Engineer: The target is a phosphoesterase from unclassified Candidatus Aminicenantes.

Target sequence: MIGILADSHDNLDSLRRAVGMFRDNGCGLIIHAGDFVAPFAARELEKAGCPVRAVFGNCDGEREGLRAVLDPLGGVHEEPYLFEYLGKTYLLAHRHERLDALLAKHSPWVLIYGHTHETDIRTEKGTLIINPGEAGGWLSGRSTAAMLDPETRRATIISLA

Starting minibinder: SDEERFFLTRLSYMKGVNKKEVKKLLKEYRNDFDKFLEKLLEKFKEKYKDEPEMLEYFERFVERVKKMSPEFKKRLLERFEEHVRRRF

Predicted complex (target, then binder):
């Protein structure tokens, strides 16, 4: 399983709940689509016991501190970030404005983004597109994450409340 | 702006203390935003006393906001009041 977060915005309670749920579901990878924001909050992801792939969001100002926490786990990158997992290509972004261009250029197996704080699971031009929603829940009033089965490409939204 | 959204999000995290207490403090101190922030931080410290790194970050956040212009603080307060009203 793959655990997917975005827009956690220093919410330790939500992050700890997400990590617990990801461990309980046997997640082998965590993807974070940006807006952590503080390094100490990002450090909660260490407790998951699996690699992390991440991008910076627009609110991530402490970039050196975030790299220090996330590089040992698998890294944090500028969007767009392409990587392979179990023989499939994933594209990780934060902002949604360039999705059509990114899809046309890369045709990834899965595209993950954040920023809007709204959940989104859909297929477009053969790509599974996922926004896990706002893990922090501060602005939307709903704390959410996503789970992805990398063998079947099935994704679900999970509540962190 | 991205800056205002950042401050609103951080301020909104602090309301996770207790919604009823946040509303009470907001009513009592809405005309003294710096005092409101100080009182909110006191409640935050009580809840998260075992999280010293988090407390240090939010202490610095409060000090940053207190140094912002009166116009910025007024907009931030208005946006926070709206957020609290819509989420209760």
């Amino acid at each position: 399983m793959i655990g997917i977060l975005a827009d956690s915005h220093d919410n330790l309670d939500s992050l700890r709940r997400a990590v617990g749920m990801f461990r309980d579901n046997g997640c082998g990878l965590i993807i974070h689509a940006g807006d952590f924001v503080a390094p100490f909050a990002a450090r909660e992801l260490e407790k998951a016991g699996c690699p992390v792939r991440a991008v910076f969001g627009n609110c991530d100002g402490e970039r050196e501190g975030l790299r220090a926490v996330l590089d040992p786990l698998g890294g944090v990158h500028e969007e767009p970030y392409l990587f392979e997992y179990l023989g499939k290509t994933y594209l990780l972004a934060h902002r949604h404005e360039r999705l059509d261009a990114l899809l046309a250029k890369h045709s990834p197996w899965v595209l993950i983004y954040g920023h809007t704080h709204e959940t989104d699971i859909r297929t477009e031009k053969g790509t599974l597109i996922i926004n896990p929603g706002e893990a922090g829940g501060w602005l939307s009033g709903r704390s959410t994450a996503a789970m992805l089965d990398p063998e079947t490409r099935r994704a679900t939204i999970i509540s962190l409340a | 702006s991205d800056e205002e959204r950042f401050f609103l999000t951080r301020l909104s995290y602090m309301k996770g203390v207790n919604k009823k207490e946040v509303k009470k403090l907001l009513k009592e101190y809405r005309n003294d935003f710096d005092k409101f922030l100080e009182k909110l931080l006191e409640k935050f410290k009580e809840k998260y006393k075992d999280e010293p790194e988090m407390l240090e970050y939010f202490e610095r956040f409060v000090e940053r906001v207190k140094k912002m212009s009166p116009e910025f603080k007024k907009r931030l307060l208005e946006r926070f009041e709206e957020h609290v009203r819509r989420r209760f």

Analyst: All structures and binding effects here are predictions, so experiments might show something different.

Engineer: In the first step, which direction does binding move with R10A+Y57A+R87E?

Analyst: Downward, as predicted, and no reliable complex emerges. The binder gives up side chains that form a salt bridge with target D10, rest against A38, F40 and E62, and hydrogen-bond to the L139 and S140 backbone. The starting design remains the running best.

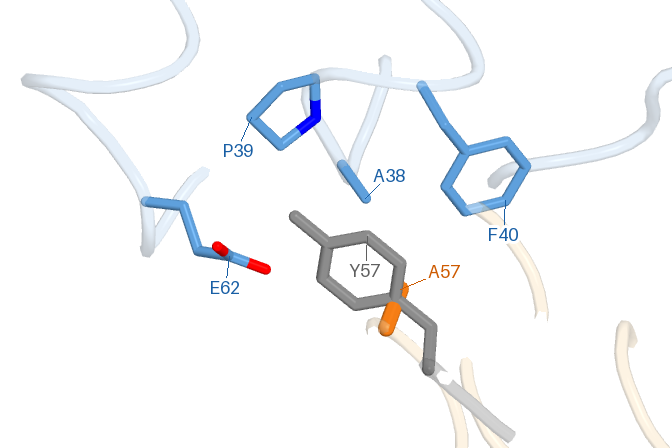
Y57A is shown with the old side chain gray, the new one orange, and target A38, P39, F40 and E62 blue. In every panel, a dashed line is a polar contact in that particular model; a bond that most other predictions lack is treated as absent in the text.

Engineer: Tell me plainly whether R5L+M54N+Y57M helps or harms.

Analyst: It harms predicted binding, leaving the binder's placement uncertain. Originally, R5 lies against target H117 and L139, while binder M54 and Y57 share target F40. Polar asparagine and a missing ring may cover that hydrophobic patch poorly.

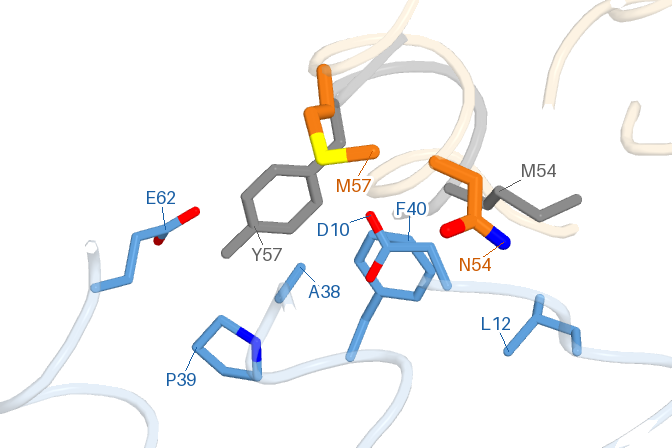
Y57M+M54N is shown near target L12, A38, F40 and E62.

Engineer: Does E51N+E53D+H83Y weaken or strengthen the grip?

Analyst: It weakens the modelled grip, with no dependable new contacts to inspect. Binder E51 and E53 pair with target R16 and R43, and binder H83 hydrogen-bonds to target W138's backbone. Neutralizing one acid, shortening the other or enlarging the ring could each contribute.

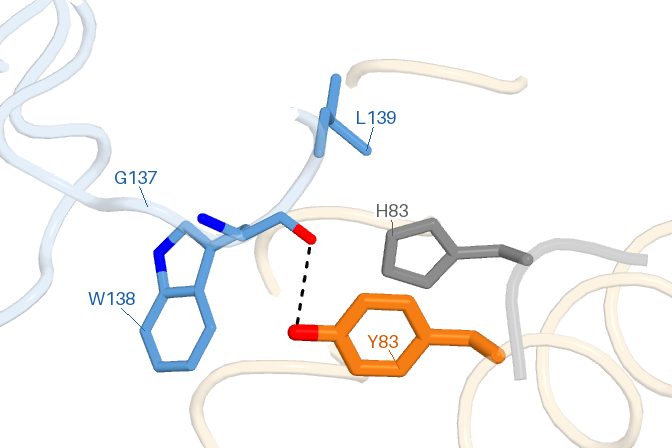
H83Y is shown beside target G137, W138 and L139.

Engineer: Good or bad for binding: T9I+S12G+Y13N?

Analyst: Good, by prediction, and it becomes the running best. In the binder's first helix, I9 keeps contact with target H9 and trades W138 for L139, while G12 only grazes target W138. N13 hydrogen-bonds to target H9's backbone, where tyrosine reaches that of D10 and L12. Binder L8 also gains a backbone hydrogen bond to target W138. Smaller residues at 12 and 13 may let the helix settle better, though no replacement is isolated.

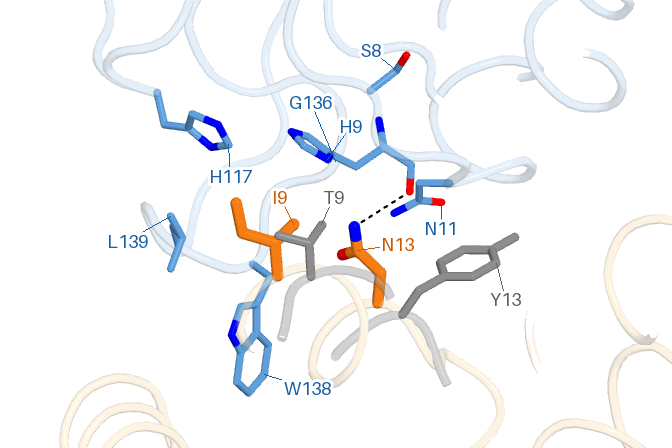
Y13N+T9I is shown among target H9, N11, W138 and L139.

Engineer: Which way does binding move with Y48L+Y57N?

Analyst: Sharply downward in the prediction, with no convincing bound arrangement. Leucine cannot make Y48's hydrogen bond to target D13, and asparagine lacks the broad ring that Y57 lays against target A38, F40 and E62. Either loss could matter.

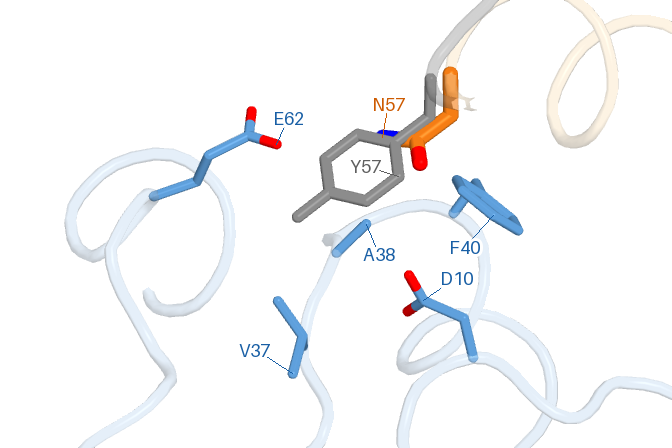
Y57N is shown near target A38, F40 and E62.

Engineer: Does I9M+E51D+E53K help or harm?

Analyst: It harms predicted binding badly, and the new geometry is unresolved. Lysine puts a positive charge where E53 pairs with target R43, suggesting repulsion. The shorter D51 may also miss target R16, and methionine may disturb the fit against target H9 and L139.

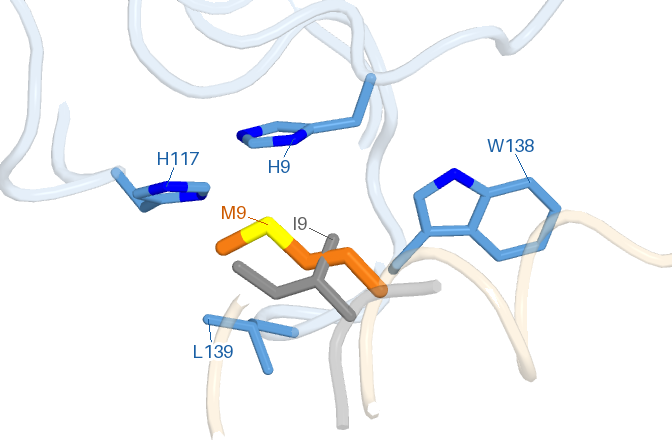
I9M is shown with target H9, H117, W138 and L139.

Engineer: Does R10V weaken or strengthen the grip?

Analyst: It weakens the computed grip, and the binder has no trustworthy placement. Valine cannot form R10's salt bridge with target D10. Because this replacement comes alone, it supports the inference that the charge pair matters.

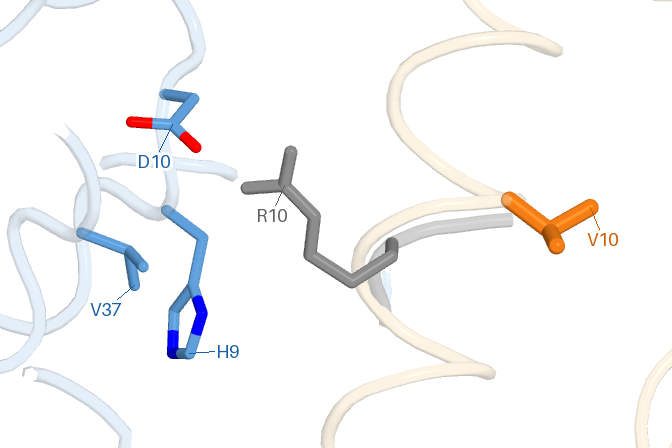
R10V, laid onto the earlier design's pose, is shown beside target H9, D10 and V37.

Engineer: Good or bad for binding: I9Y?

Analyst: Bad, according to the prediction. Tyrosine keeps isoleucine's contacts with target H9 and L139, reaches W138, and hydrogen-bonds to H117 and E134. Meanwhile, binder R5 loses its bond to target H115's backbone, and binder F58 leaves target D10. The contacts don't clearly explain the result; perhaps accommodating the bulky polar ring costs more than it returns.

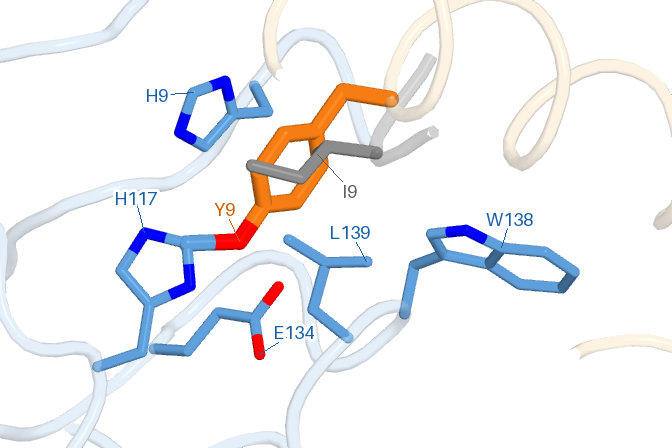
I9Y is shown among target H9, H117, E134, W138 and L139.

Engineer: Which direction does binding take with R5M+E53D?

Analyst: Downward, as modelled. M5 still meets target L139 but lacks arginine's bond to the H115 backbone. D53 loses the salt bridge to target R43 and only brushes F40. Keeping the charge without the reach may be insufficient, though the two effects aren't separated.

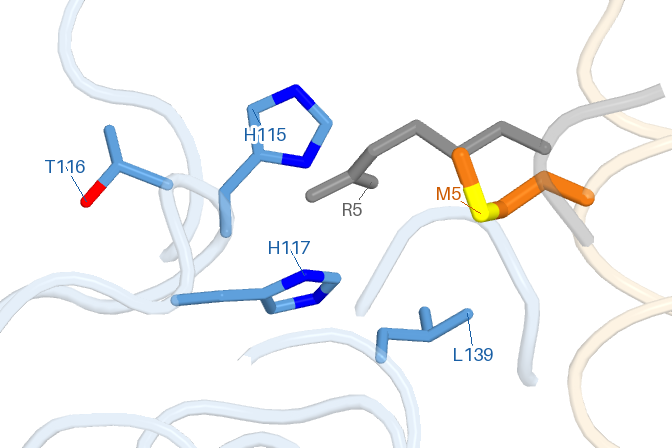
R5M is shown near target H115, H117 and L139.

Engineer: Tell me whether L8F+K20E+F80Y helps or harms.

Analyst: It helps predicted binding, and all three carry forward. F8 lies against target W138 and L139, where leucine contacts L139 and bonds to W138 through its backbone. Binder position 80 stays against target W138, and position 20 has no lasting contact either way. Aromatic packing around the tryptophan is a plausible reason.

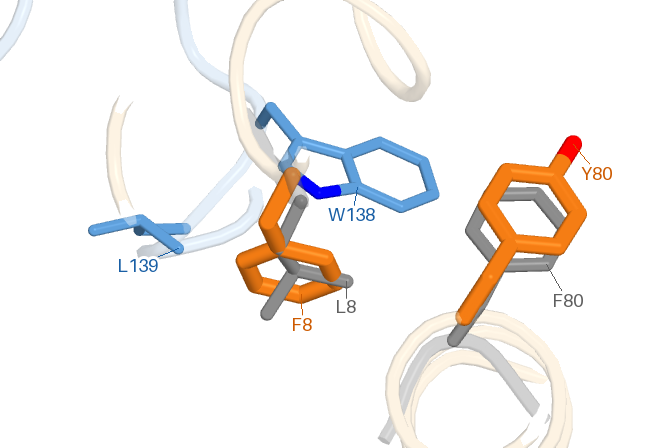
L8F+F80Y is shown beside target W138 and L139.

Engineer: Is the grip weaker or stronger with K15R+V22K?

Analyst: Stronger, by prediction, making this the running best. In a binder loop, K15 merely skims the target, whereas R15 hydrogen-bonds to target N11 and forms a salt bridge with D13. Arginine's broad charged tip may suit these neighbors. Position 22 goes from no steady contact to grazing target W138.

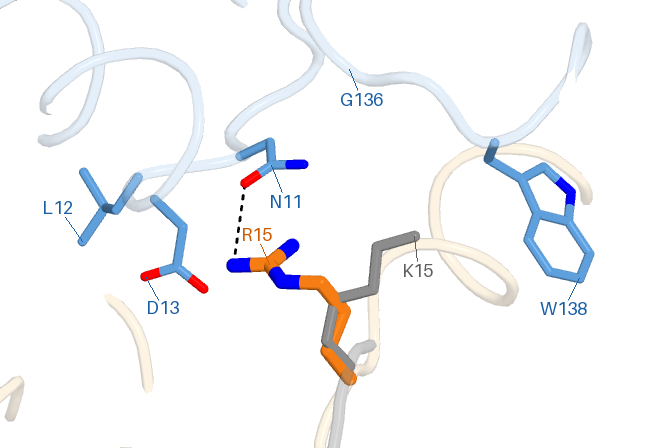
K15R is shown with target N11, D13, G136 and W138.

Engineer: Good or bad for binding: R10E+N13Y+R15Y?

Analyst: Very bad, as computed. E10 replaces the salt bridge to target D10 with a like charge close by, probably repelling it. Y13 touches target N11 but loses the H9 backbone bond, and Y15 gives up arginine's hold on target N11 and D13.

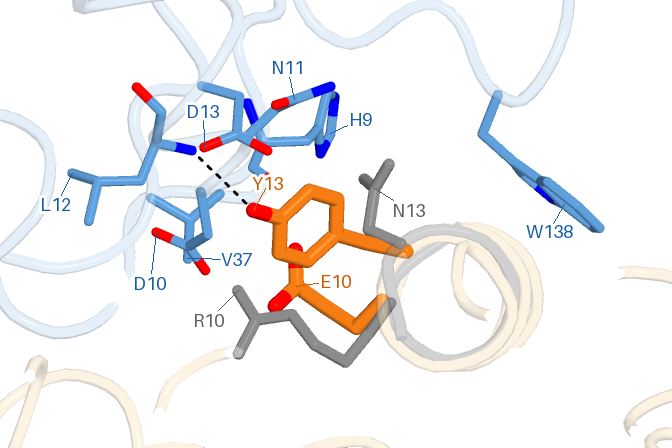
N13Y+R10E is shown near target H9, D10 and N11.

Engineer: Where does binding move with M54F+Y57I+Y80R?

Analyst: Far downward in the prediction, without a credible complex. Beforehand, M54 nestles against target L12 and F40, Y57 against target A38, F40 and E62, and Y80 against target W138. Reshaping the first two and charging the third may spoil both hydrophobic patches.

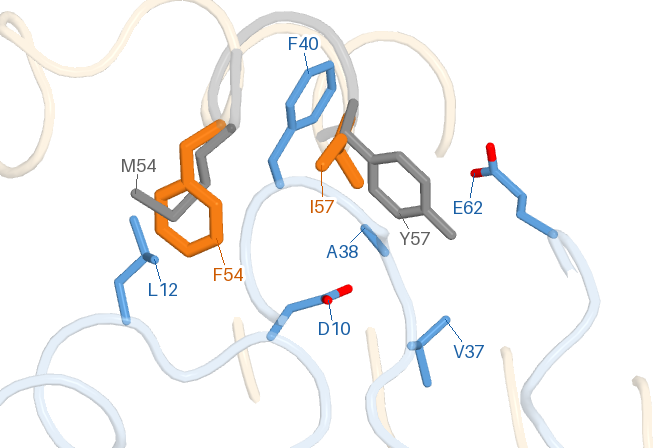
Y57I+M54F is shown beside target L12, A38, F40 and E62.

Engineer: Plainly, does R5E help or harm?

Analyst: It helps modelled binding and joins the running best. Arginine's hydrogen bonds to target H117 and the H115 backbone disappear, glutamate scarcely reaches target L139, and binder F58 leaves target D10. These contacts don't explain the gain.

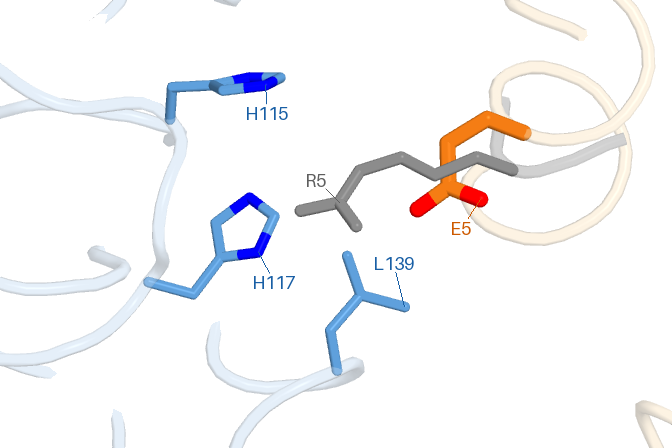
R5E is shown with target H115, H117 and L139.

Engineer: Does E5Q+K47L+V84E weaken or strengthen the grip?

Analyst: It weakens the expected grip. Position 5 still only skims the target, L47 loses a faint contact with target D13, and E84 hydrogen-bonds to target W138, which valine just brushes. Binder F88 also leaves target S140. The altered charges might outweigh the new bond, but the cause is unclear.

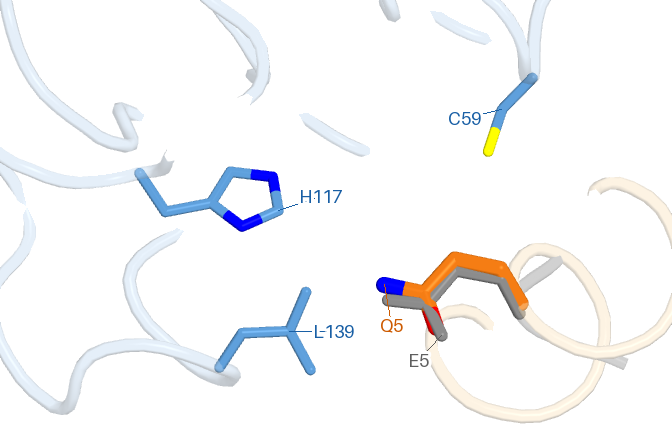
E5Q is shown near target C59, H117 and L139.

Engineer: Good or bad for binding: D2N+M54Y+F88Q?

Analyst: Very bad, as predicted. N2 loses the salt bridge to target R95, and Q88 abandons target L139, S140 and G141. Y54 retains target L12 and F40 and bonds to D10's backbone, while binder Y57 switches from target E62 to D10. The new bonds apparently fail to compensate.

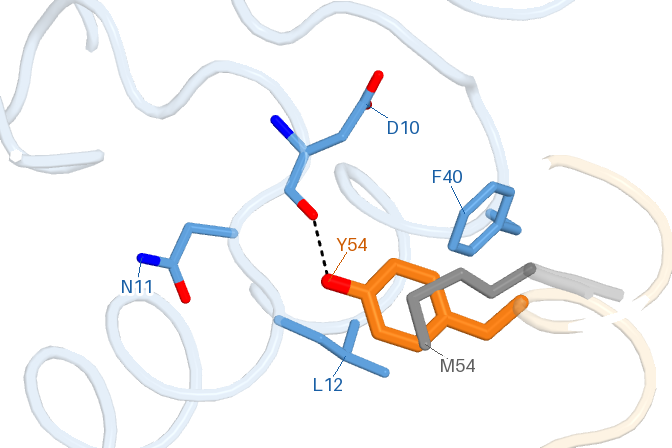
M54Y is shown among target D10, N11, L12 and F40.

Engineer: Which design is best overall?

Analyst: The one carrying R5E+L8F+T9I+S12G+Y13N+K15R+K20E+V22K+F80Y. It is predicted to bind far better than the start, with a confidently modelled interface.

Final sequence: SDEEEFFFIRLGNMRGVNKEEKKKLLKEYRNDFDKFLEKLLEKFKEKYKDEPEMLEYFERFVERVKKMSPEFKKRLLERYEEHVRRRF

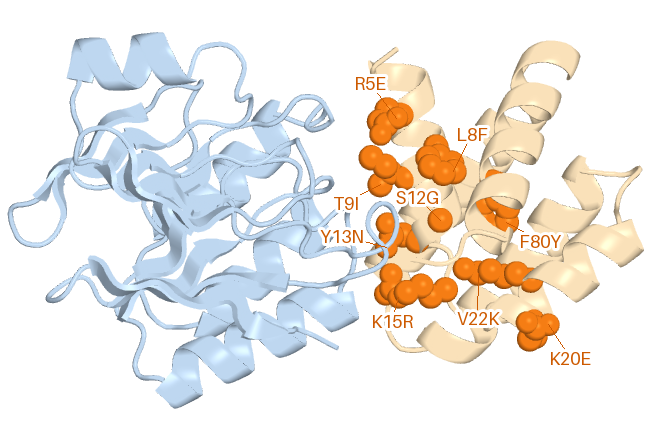
The whole final complex shows the target in pale blue, the binder in pale orange, and side chains that differ from the start as orange spheres.

Engineer: What does this target want from a binder?

Analyst: The predictions favor covering two hydrophobic patches. Binder F8, I9, Y80, H83 and F88 surround the target's W138–L139 loop, while flexible M54 and aromatic Y57 cover target L12, A38 and F40.

They also favor complementary charges: arginines at binder 10 and 15 for target D10 and D13, aspartate at 2 for target R95, and glutamates at 51 and 53 for target R16 and R43. Binder N13 and Y48 supply hydrogen bonds to the target's H9 backbone and D13.

Lone replacements give the clearest preferences: arginine over valine at 10, isoleucine over tyrosine at 9, and glutamate over arginine at 5. Grouped ones argue more tentatively against facing like charges, shortening or neutralizing the paired acids, and removing the interface rings at 48, 57, 80 and 88. Extra hydrogen bonds alone do not ensure better predicted binding.